The surface that the binder covers on its target, a redoxin domain-containing protein from Haloarculaceae, is mostly helical. Charged and polar side chains surround an exposed leucine, and a neighbouring loop presents a histidine and a tyrosine. All structures and binding changes described here are computed predictions, not observations.

Target sequence: MNERESHQFDFELPNVGRGGETVQCCELLADSNSLLVVLLGSHYCSRSRELVRVLSERHDAFRRRDTAVVPVLPDIRERARLWDQQYDLPFPMLVDPATDGASEQATERDDTFETFGSLQQSVGSLPAVALCRAGDDGLRVVATATEAELDVPVVESLLGFLDRHRAADATSTGNTPVDS

Starting minibinder, 76 residues: SKEYKKRLEEFMEEVKEEIKKYEEKEKKDPKNEKIKKKKETYELIYVILANLYKEGKYNLEEFNYLKEQYESLKAQ

In silico complex, binder last:
């Protein structure tokens, strides 16, 4: 994937939340026209935990905007399963830890995604969100935002983000909906 | 650090003892889903701790989070 093209994703990832053992990307848009992909930090990151909690509490507001929600952790399945056992989430929770560039002896753990790795590099910090819609070969990214770009309260800021991009539609741009 | 690794080893041993305890409880009451669920959660904590130990990197935030989860589970 390169910087000149919009991000598109076609995947099958392990799921520890609502749904089957694995989730294909097409399943995420089965009942909604839009998908909010939430790139989380580690399973112990308090900001990521709080974000998921409030998304769960306000899930109906996203549904009313025809938007499904899927958090993604850059952690091994065991870390994600521990988290899911504590929260009965109304949406899937996927795991997507990177296997390249990491070793068993790594002295530092980056919260690094495999499938969403280039998107992560594009947004620059975690947690971050990507609003996606159906594309030719999977999901296409319509717009992104990082925590630094979201005001408090975060859920209201996210709902405004959805509203701003409701009519943006069709243009497959990379990290942001326009080149400026 | 040496102190962090020692704390990890001590915590891992404590979790391992709880797993052994729940293995015995499960043998005595194999249809009890609460026992099975608690054992599985202890096992998850152990796997994560083993990963931390193997990585060798100081990560007090994850250590403290796991300790909270363990103490909460144990108090049930």
């Amino acid at each position: 994937m390169n910087e000149r093209e919009s991000h598109q994703f076609d995947f099958e990832l392990p799921n520890v939340g609502r749904g089957g053992e694995t989730v294909q990307c097409c399943e995420l848009l089965a009942d909604s026209n839009s998908l909010l992909v939430v790139l989380l930090g580690s399973h112990y990151c308090s900001r990521s935990r709080e974000l998921v909690r409030v998304l769960s509490e306000r899930h109906d507001a996203f549904r009313r905007r025809d938007t499904a929600v899927v958090p993604v952790l850059p952690d091994i399945r065991e870390r994600a399963r521990l988290w899911d056992q504590q929260y009965d989430l109304p949406f899937p929770m996927l795991v997507d830890p990177a296997t390249d560039g990491a070793s068993e002896q790594a002295t530092e753990r980056d919260d690094t995604f495999e499938t969403f790795g280039s998107l992560q590099q594009s947004v620059g910090s975690l947690p971050a969100v990507a609003l996606c819609r159906a594309g030719d070969d999977g999901l296409r990214v319509v717009a992104t935002a990082t925590e630094a770009e979201l005001d408090v309260p975060v859920v209201e800021s996210l709902l405004g983000f959805l509203d701003r991009h409701r009519a943006a539609d069709a243009t497959s741009t990379g990290n942001t909906p326009v080149d400026s | 650090s040496k102190e962090y690794k020692k704390r990890l080893e001590e915590f891992m041993e404590e979790v391992k003892e709880e797993i052994k305890k729940y293995e015995e409880k499960e043998k005595k009451d194999p249809k009890n889903e609460k026992i099975k669920k608690k054992k599985e959660t202890y096992e998850l904590i152990y796997v994560i701790l083993a990963n931390l130990y193997k990585e060798g990197k100081y990560n007090l935030e994850e250590f403290n989070y796991l300790k909270e989860q363990y103490e909460s589970l144990k108090a049930q």

On the binder's second helix, Leu44, Ile45, Val47 and Ile48 cover target Glu78, Arg79, Arg81 and Leu82, while Lys37 and Thr41 meet target Gln85. On its third helix, Glu62 and Tyr65 lie against target His43 and Tyr44. This design is the first incumbent, the best so far, and each variant is made from and compared with the incumbent of the moment.

## Variant 1

Taken as a pair, T41E+V47R appears to disfavor predicted binding. In the incumbent, Thr41 hydrogen-bonds to target Gln85 and Val47 rests on target Glu78. The variant cannot be placed reliably, so the contacts of the long, charged replacements are unknown, and neither can be blamed alone.

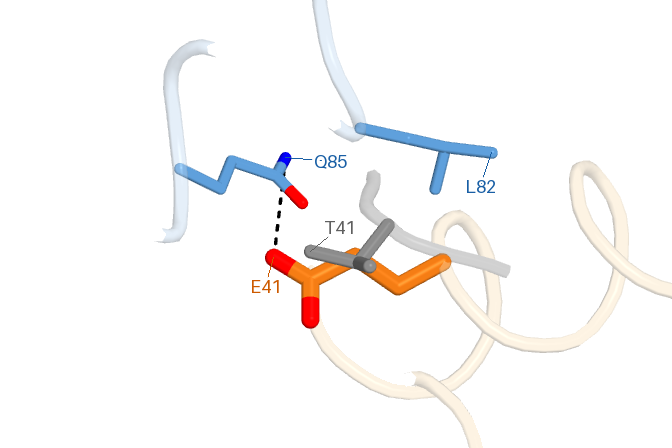
T41E beside target Leu82 and Gln85, with the old side chain gray, the new one orange and target residues blue. Here and below, any dashes link polar atoms that lie close in one sampled model; the text follows the consensus of the predictions, so the two can differ.

## Variant 2

If L44D+K54Q is made, the binder is expected to bind far worse. Binder Leu44 lies against target Glu78 and Arg81, whereas binder Lys54 has no lasting contact. No dependable arrangement emerges, plausibly because aspartate removes nonpolar surface and brings negative charge close to Glu78.

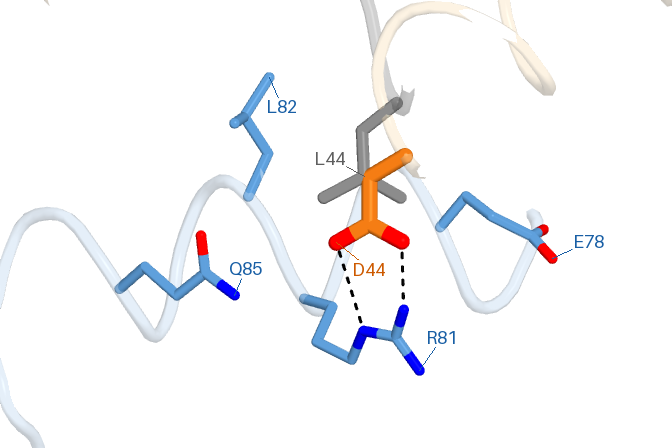
L44D with target Glu78, Arg81, Leu82 and Gln85.

## Variant 3

The binder is modified through L44A+N51D+Q69V, and its predicted affinity rises. Ala44 still meets target Glu78 and Arg81, Asp51 grazes target Ile76, and Val69 gives up the hydrogen bond to target Gln86. The binder shifts: its Glu62 moves a hydrogen bond from target His43 to Tyr44, and its Thr41 now leans on target Gln85 without bonding. No single replacement can be credited, and all three enter the incumbent.

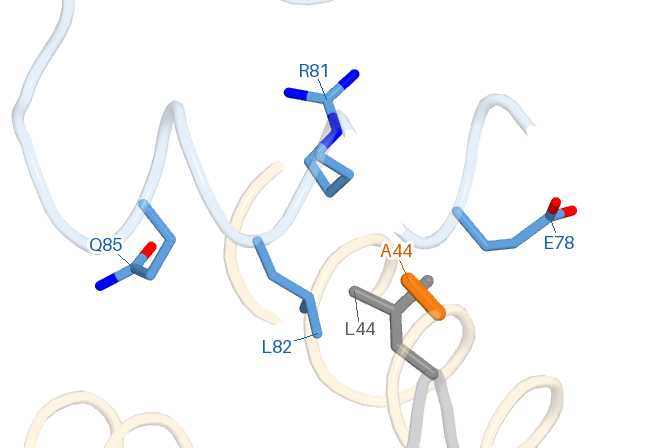
L44A with target Glu78, Arg81, Leu82 and Gln85.

## Variant 4

One replacement is made, T41S, and the computed outcome is a decline in binding. Serine hydrogen-bonds to target Gln85 where threonine packed against it, and binder Ile45 gains contact with target Leu82. These contacts do not readily explain the loss, but they show that an added hydrogen bond guarantees nothing.

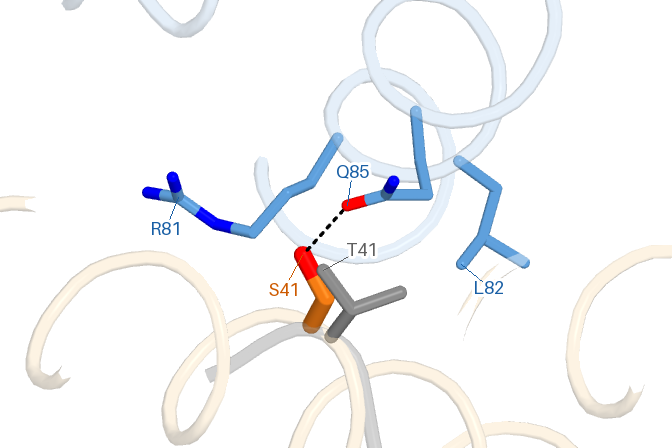
T41S with target Arg81, Leu82 and Gln85.

## Variant 5

Should A44E+D51N+N59H be made, recognition of the target is predicted to deteriorate sharply, leaving no credible placement. In the incumbent, Asp51 only brushes target Ile76 and Asn59 has no steady partner. Suspicion therefore falls on binder position 44, where an acid would again face target Glu78.

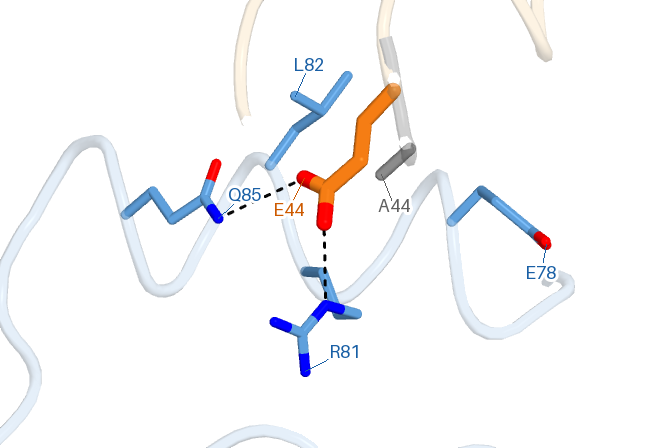
A44E with target Glu78, Arg81, Leu82 and Gln85.

## Variant 6

The T41M+E55H+E62W change greatly hurts modelled binding, and the complex becomes uncertain. In the incumbent, Thr41 meets target Gln85, Glu55 skims target Thr107, and Glu62 both hydrogen-bonds to target Tyr44 and forms a salt bridge with target Arg79. Bulky, neutral tryptophan cannot keep that charge pair, a likely part of the loss.

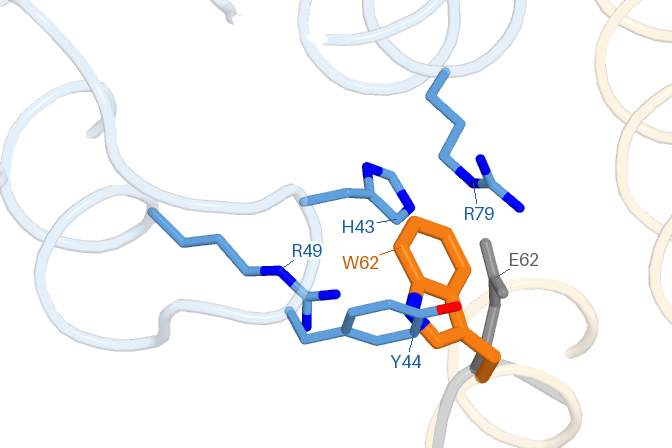
E62W, overlaid on the earlier design's pose, with target His43, Tyr44, Arg49 and Arg79.

## Variant 7

Taken on its own, E62A appears to disfavor predicted binding strongly. Alanine lacks the carboxylate that engages target Tyr44 and Arg79, and the binder finds no clear position. Because alanine is small and suits a helix, lost interactions are a likelier cause than crowding or misfolding.

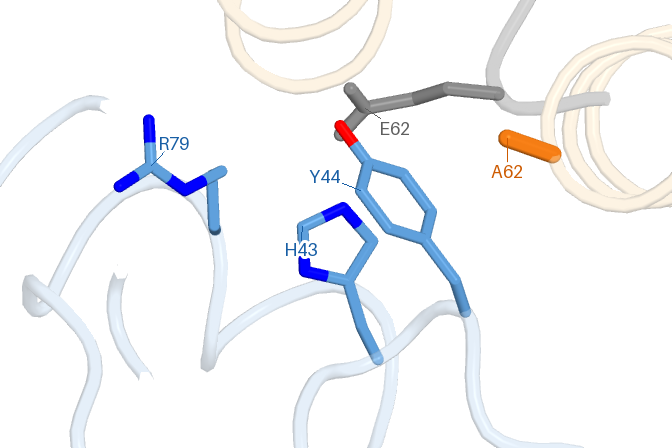
E62A with target His43, Tyr44 and Arg79.

## Variant 8

If E43K+A44L is made, the binder is predicted to bind better. The restored leucine reaches target Leu82 and Gln85 as well as Glu78 and Arg81, and the binder shifts so that its Asp51 pairs with target Arg79. Broader packing may explain the gain, although binder Lys43, which has no steady contact, could help through overall charge. Both replacements are carried forward.

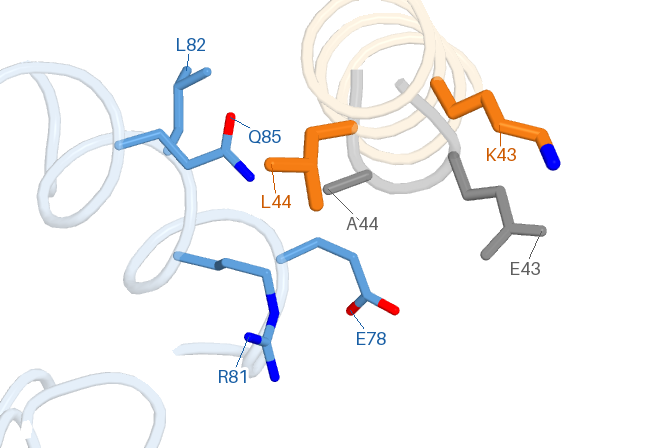
E43K+A44L with target Glu78, Arg81, Leu82 and Gln85.

## Variant 9

With I45V+K57H+L66F, the binder's computed affinity falls steeply. In the incumbent, Ile45 and Leu66 lightly touch target Leu82, and Lys57 lies against target Glu108. Resizing the nonpolar pair may disturb helix packing, and histidine largely removes a positive charge, but without a trustworthy structure the cause stays open.

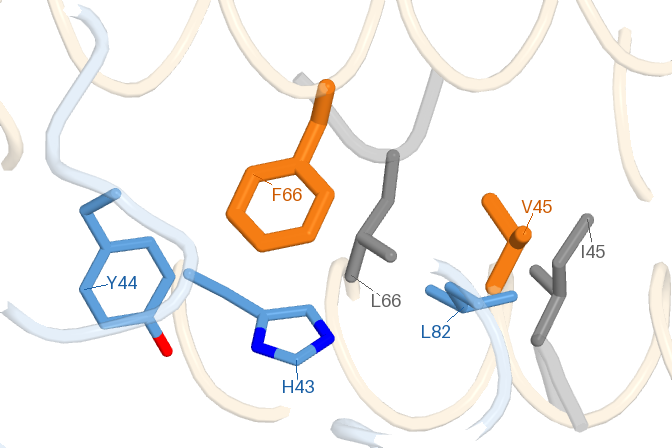
I45V+L66F with target His43, Tyr44 and Leu82.

## Variant 10

The binder receives D51L, and the predicted outcome is an improvement in binding. Aspartate contacts target Ile76 and forms a salt bridge with Arg79, whereas leucine merely grazes Ile76. The contacts do not account for the gain; perhaps stripping water from the aspartate costs more than its salt bridge repays. Leu51 joins the incumbent.

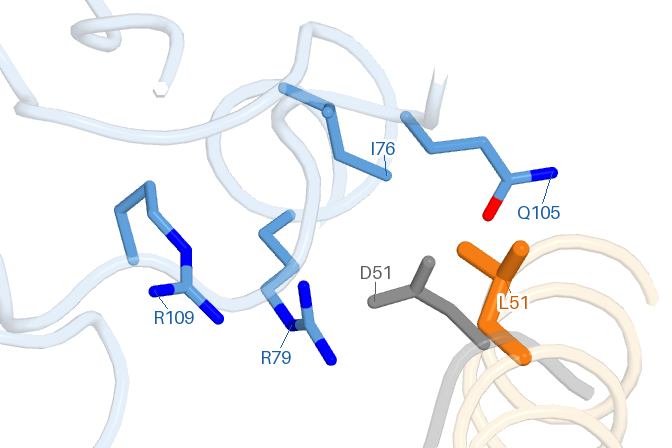
D51L with target Ile76, Arg79, Gln105 and Arg109.

## Variant 11

Should E55G+N59E+Y65Q+E68L be made, modelled recognition deteriorates severely. Binder Tyr65 packs against target His43, Tyr44 and Arg49 and hydrogen-bonds to Gln86, and glutamine keeps none of this. The binder shifts, also losing its Asn59 contact with target Tyr44 and its Glu68 salt bridge with target Arg49. The missing ring is a plausible cause, though not an isolated one.

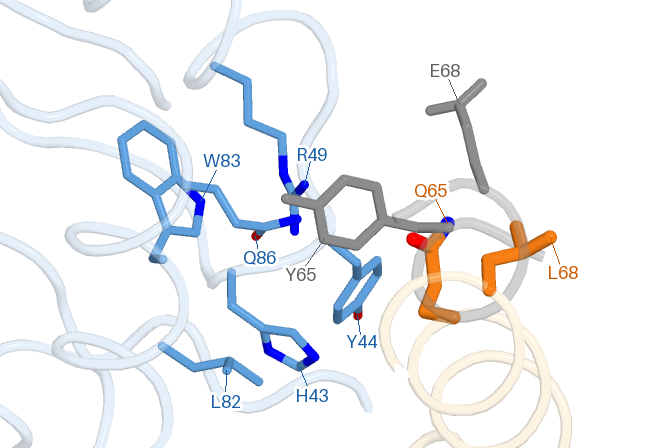
Y65Q+E68L with target His43, Tyr44, Arg49 and Gln86.

## Variant 12

The R7E+V15A+T41S+Y58D change helps predicted binding. Binder positions 7, 15 and 58 have no stable contact before or after, and Ser41, like threonine, only skims target Leu82 and Gln85. Binder Ile45 settles against Leu82, while its Lys37 loses a hydrogen bond and its Glu68 a salt bridge. The contacts give no clear explanation. Since T41S alone is unfavorable in an earlier incumbent, its companions or the altered background presumably matter. All four are retained.

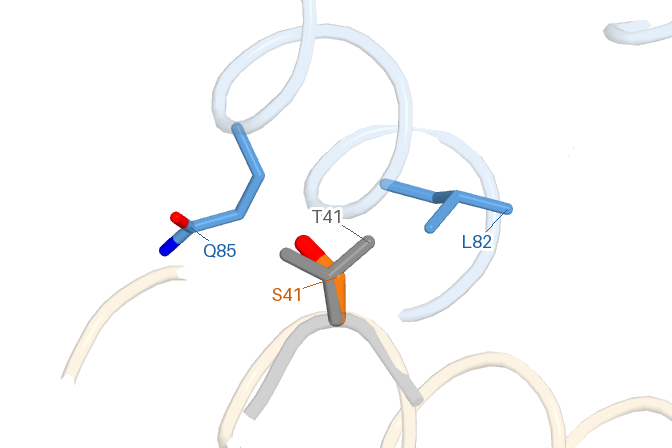
T41S with target Leu82 and Gln85.

## Variant 13

By itself, E13K appears binding-neutral in the prediction, and it is not kept. Neither side chain engages the target from the binder's first helix, which probably explains why charge reversal is tolerated.

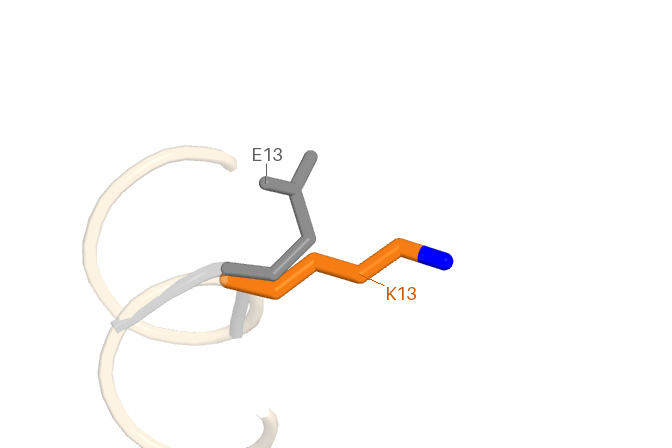
E13K, with no target residue near enough to draw.

## Variant 14

If E13K+Y22Q is made, the binder is expected to bind about equally well. Both first-helix positions stay off the target. Binder Val47 loses contact with target Glu78 at no evident cost, and the incumbent stands.

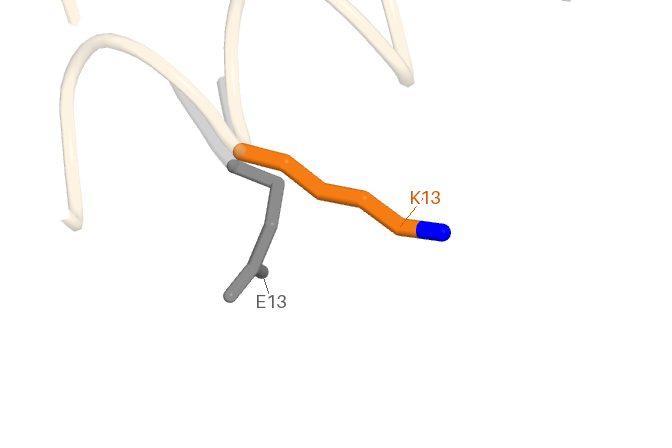
E13K, with no target residue within drawing range.

## Variant 15

The binder is altered through E18Q, and its computed affinity holds steady. Neither the acid nor the amide makes a lasting target contact from the first helix, and the replacement is set aside.

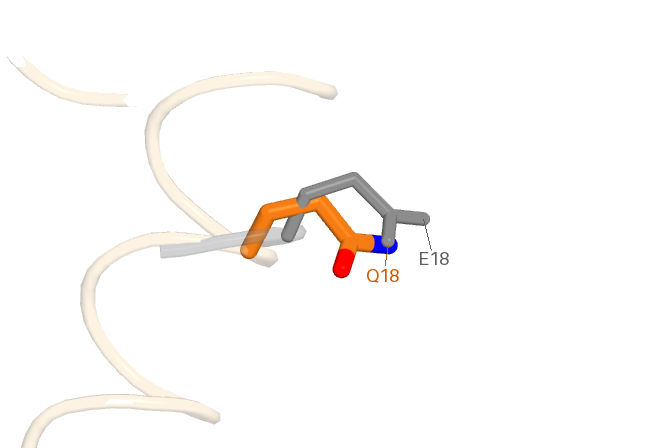
E18Q, with no target residue close enough to show.

## Variant 16

The replacements I48R+E61K+E62D+Y65R are made, and the predicted outcome is a large decline, with no reliable bound structure. All four remove contacting side chains: Ile48 on target Arg79, Glu61 on target Tyr44, and Glu62 and Tyr65 on target His43 and Tyr44. The new arginines may be repelled by target Arg49 and Arg79, and aspartate may be too short to preserve the Glu62 salt bridge.

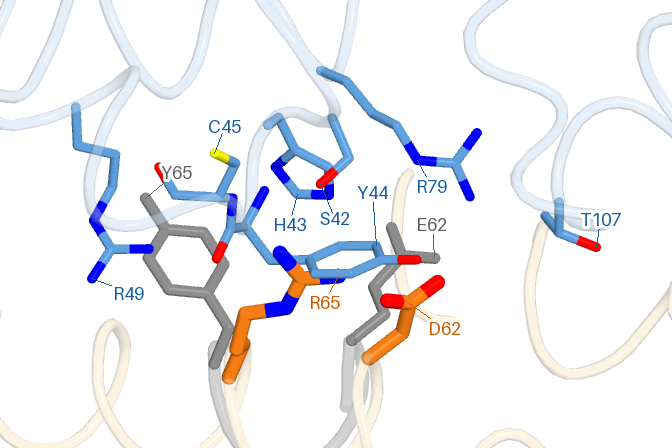
E62D+Y65R, overlaid on the earlier design's pose, with target His43, Tyr44, Arg49 and Arg79.

## Variant 17

Should E13K+K21I+Y42F+V47I be made, recognition is predicted to continue essentially unaltered. Only binder position 47 steadily touches the target, where isoleucine, another branched nonpolar residue, rests on target Glu78 as valine does. The incumbent remains.

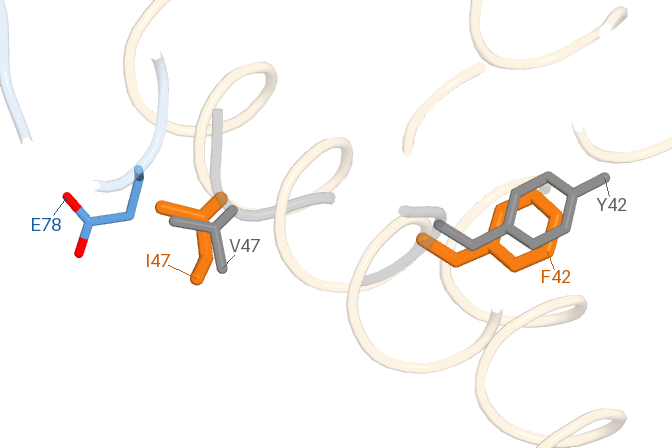
Y42F+V47I with target Glu78.

## Variant 18

The E18Q+N32S+S72D change is roughly neutral for modelled binding and is not adopted. These polar exchanges fall in the binder's first helix, a loop and its third helix, all without persistent target contact before or after.

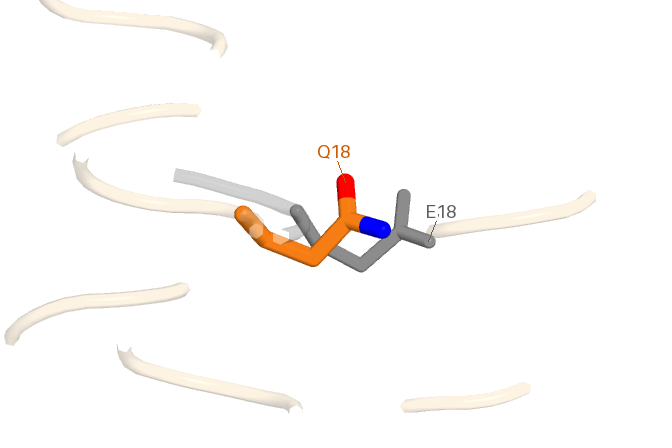
E18Q, with no target residue near enough to appear.

## The resulting design and its interface

The best design is variant 12, predicted to bind far better than the start, with a confidently modelled interface. Its net replacements are R7E+V15A+T41S+E43K+N51L+Y58D+Q69V.

Final sequence: SKEYKKELEEFMEEAKEEIKKYEEKEKKDPKNEKIKKKKESYKLIYVILALLYKEGKDNLEEFNYLKEVYESLKAQ

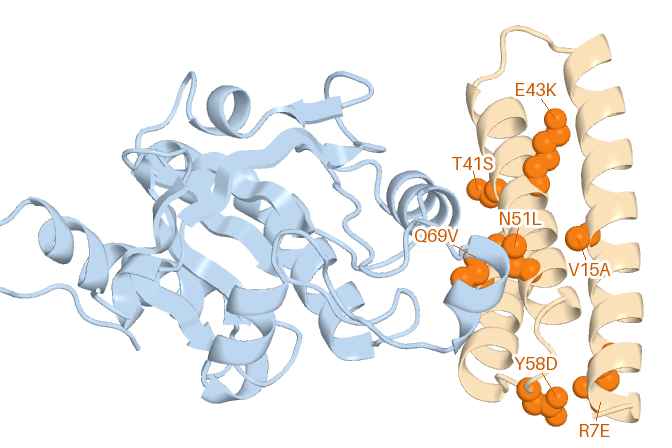
The final complex, with the target pale blue, the binder pale orange and side chains that differ from the start as orange spheres.

The predictions most clearly favor glutamate at binder position 62, where it pairs with target Arg79, hydrogen-bonds to His43 and lies against Tyr44. Less directly, they favor tyrosine at 65, spanning target His43, Tyr44, Arg49 and Gln86. On the binder's second helix they favor nonpolar side chains: Leu44, Ile45, Ile48 and valine or isoleucine at 47 cover target Leu82 and its charged neighbours, and leucine is preferred to aspartate at 51. At the rim, binder Glu40 and Lys57 pair with target Arg81 and Glu108, respectively, though neither is tested alone.

The predictions argue against removing Glu62 and, on the evidence of combined replacements, against acids at 44, arginine at 47 or 48, and loss of the ring at 65. What they favor overall is a nonpolar strip along the target helix, with a glutamate and a tyrosine holding the adjacent loop.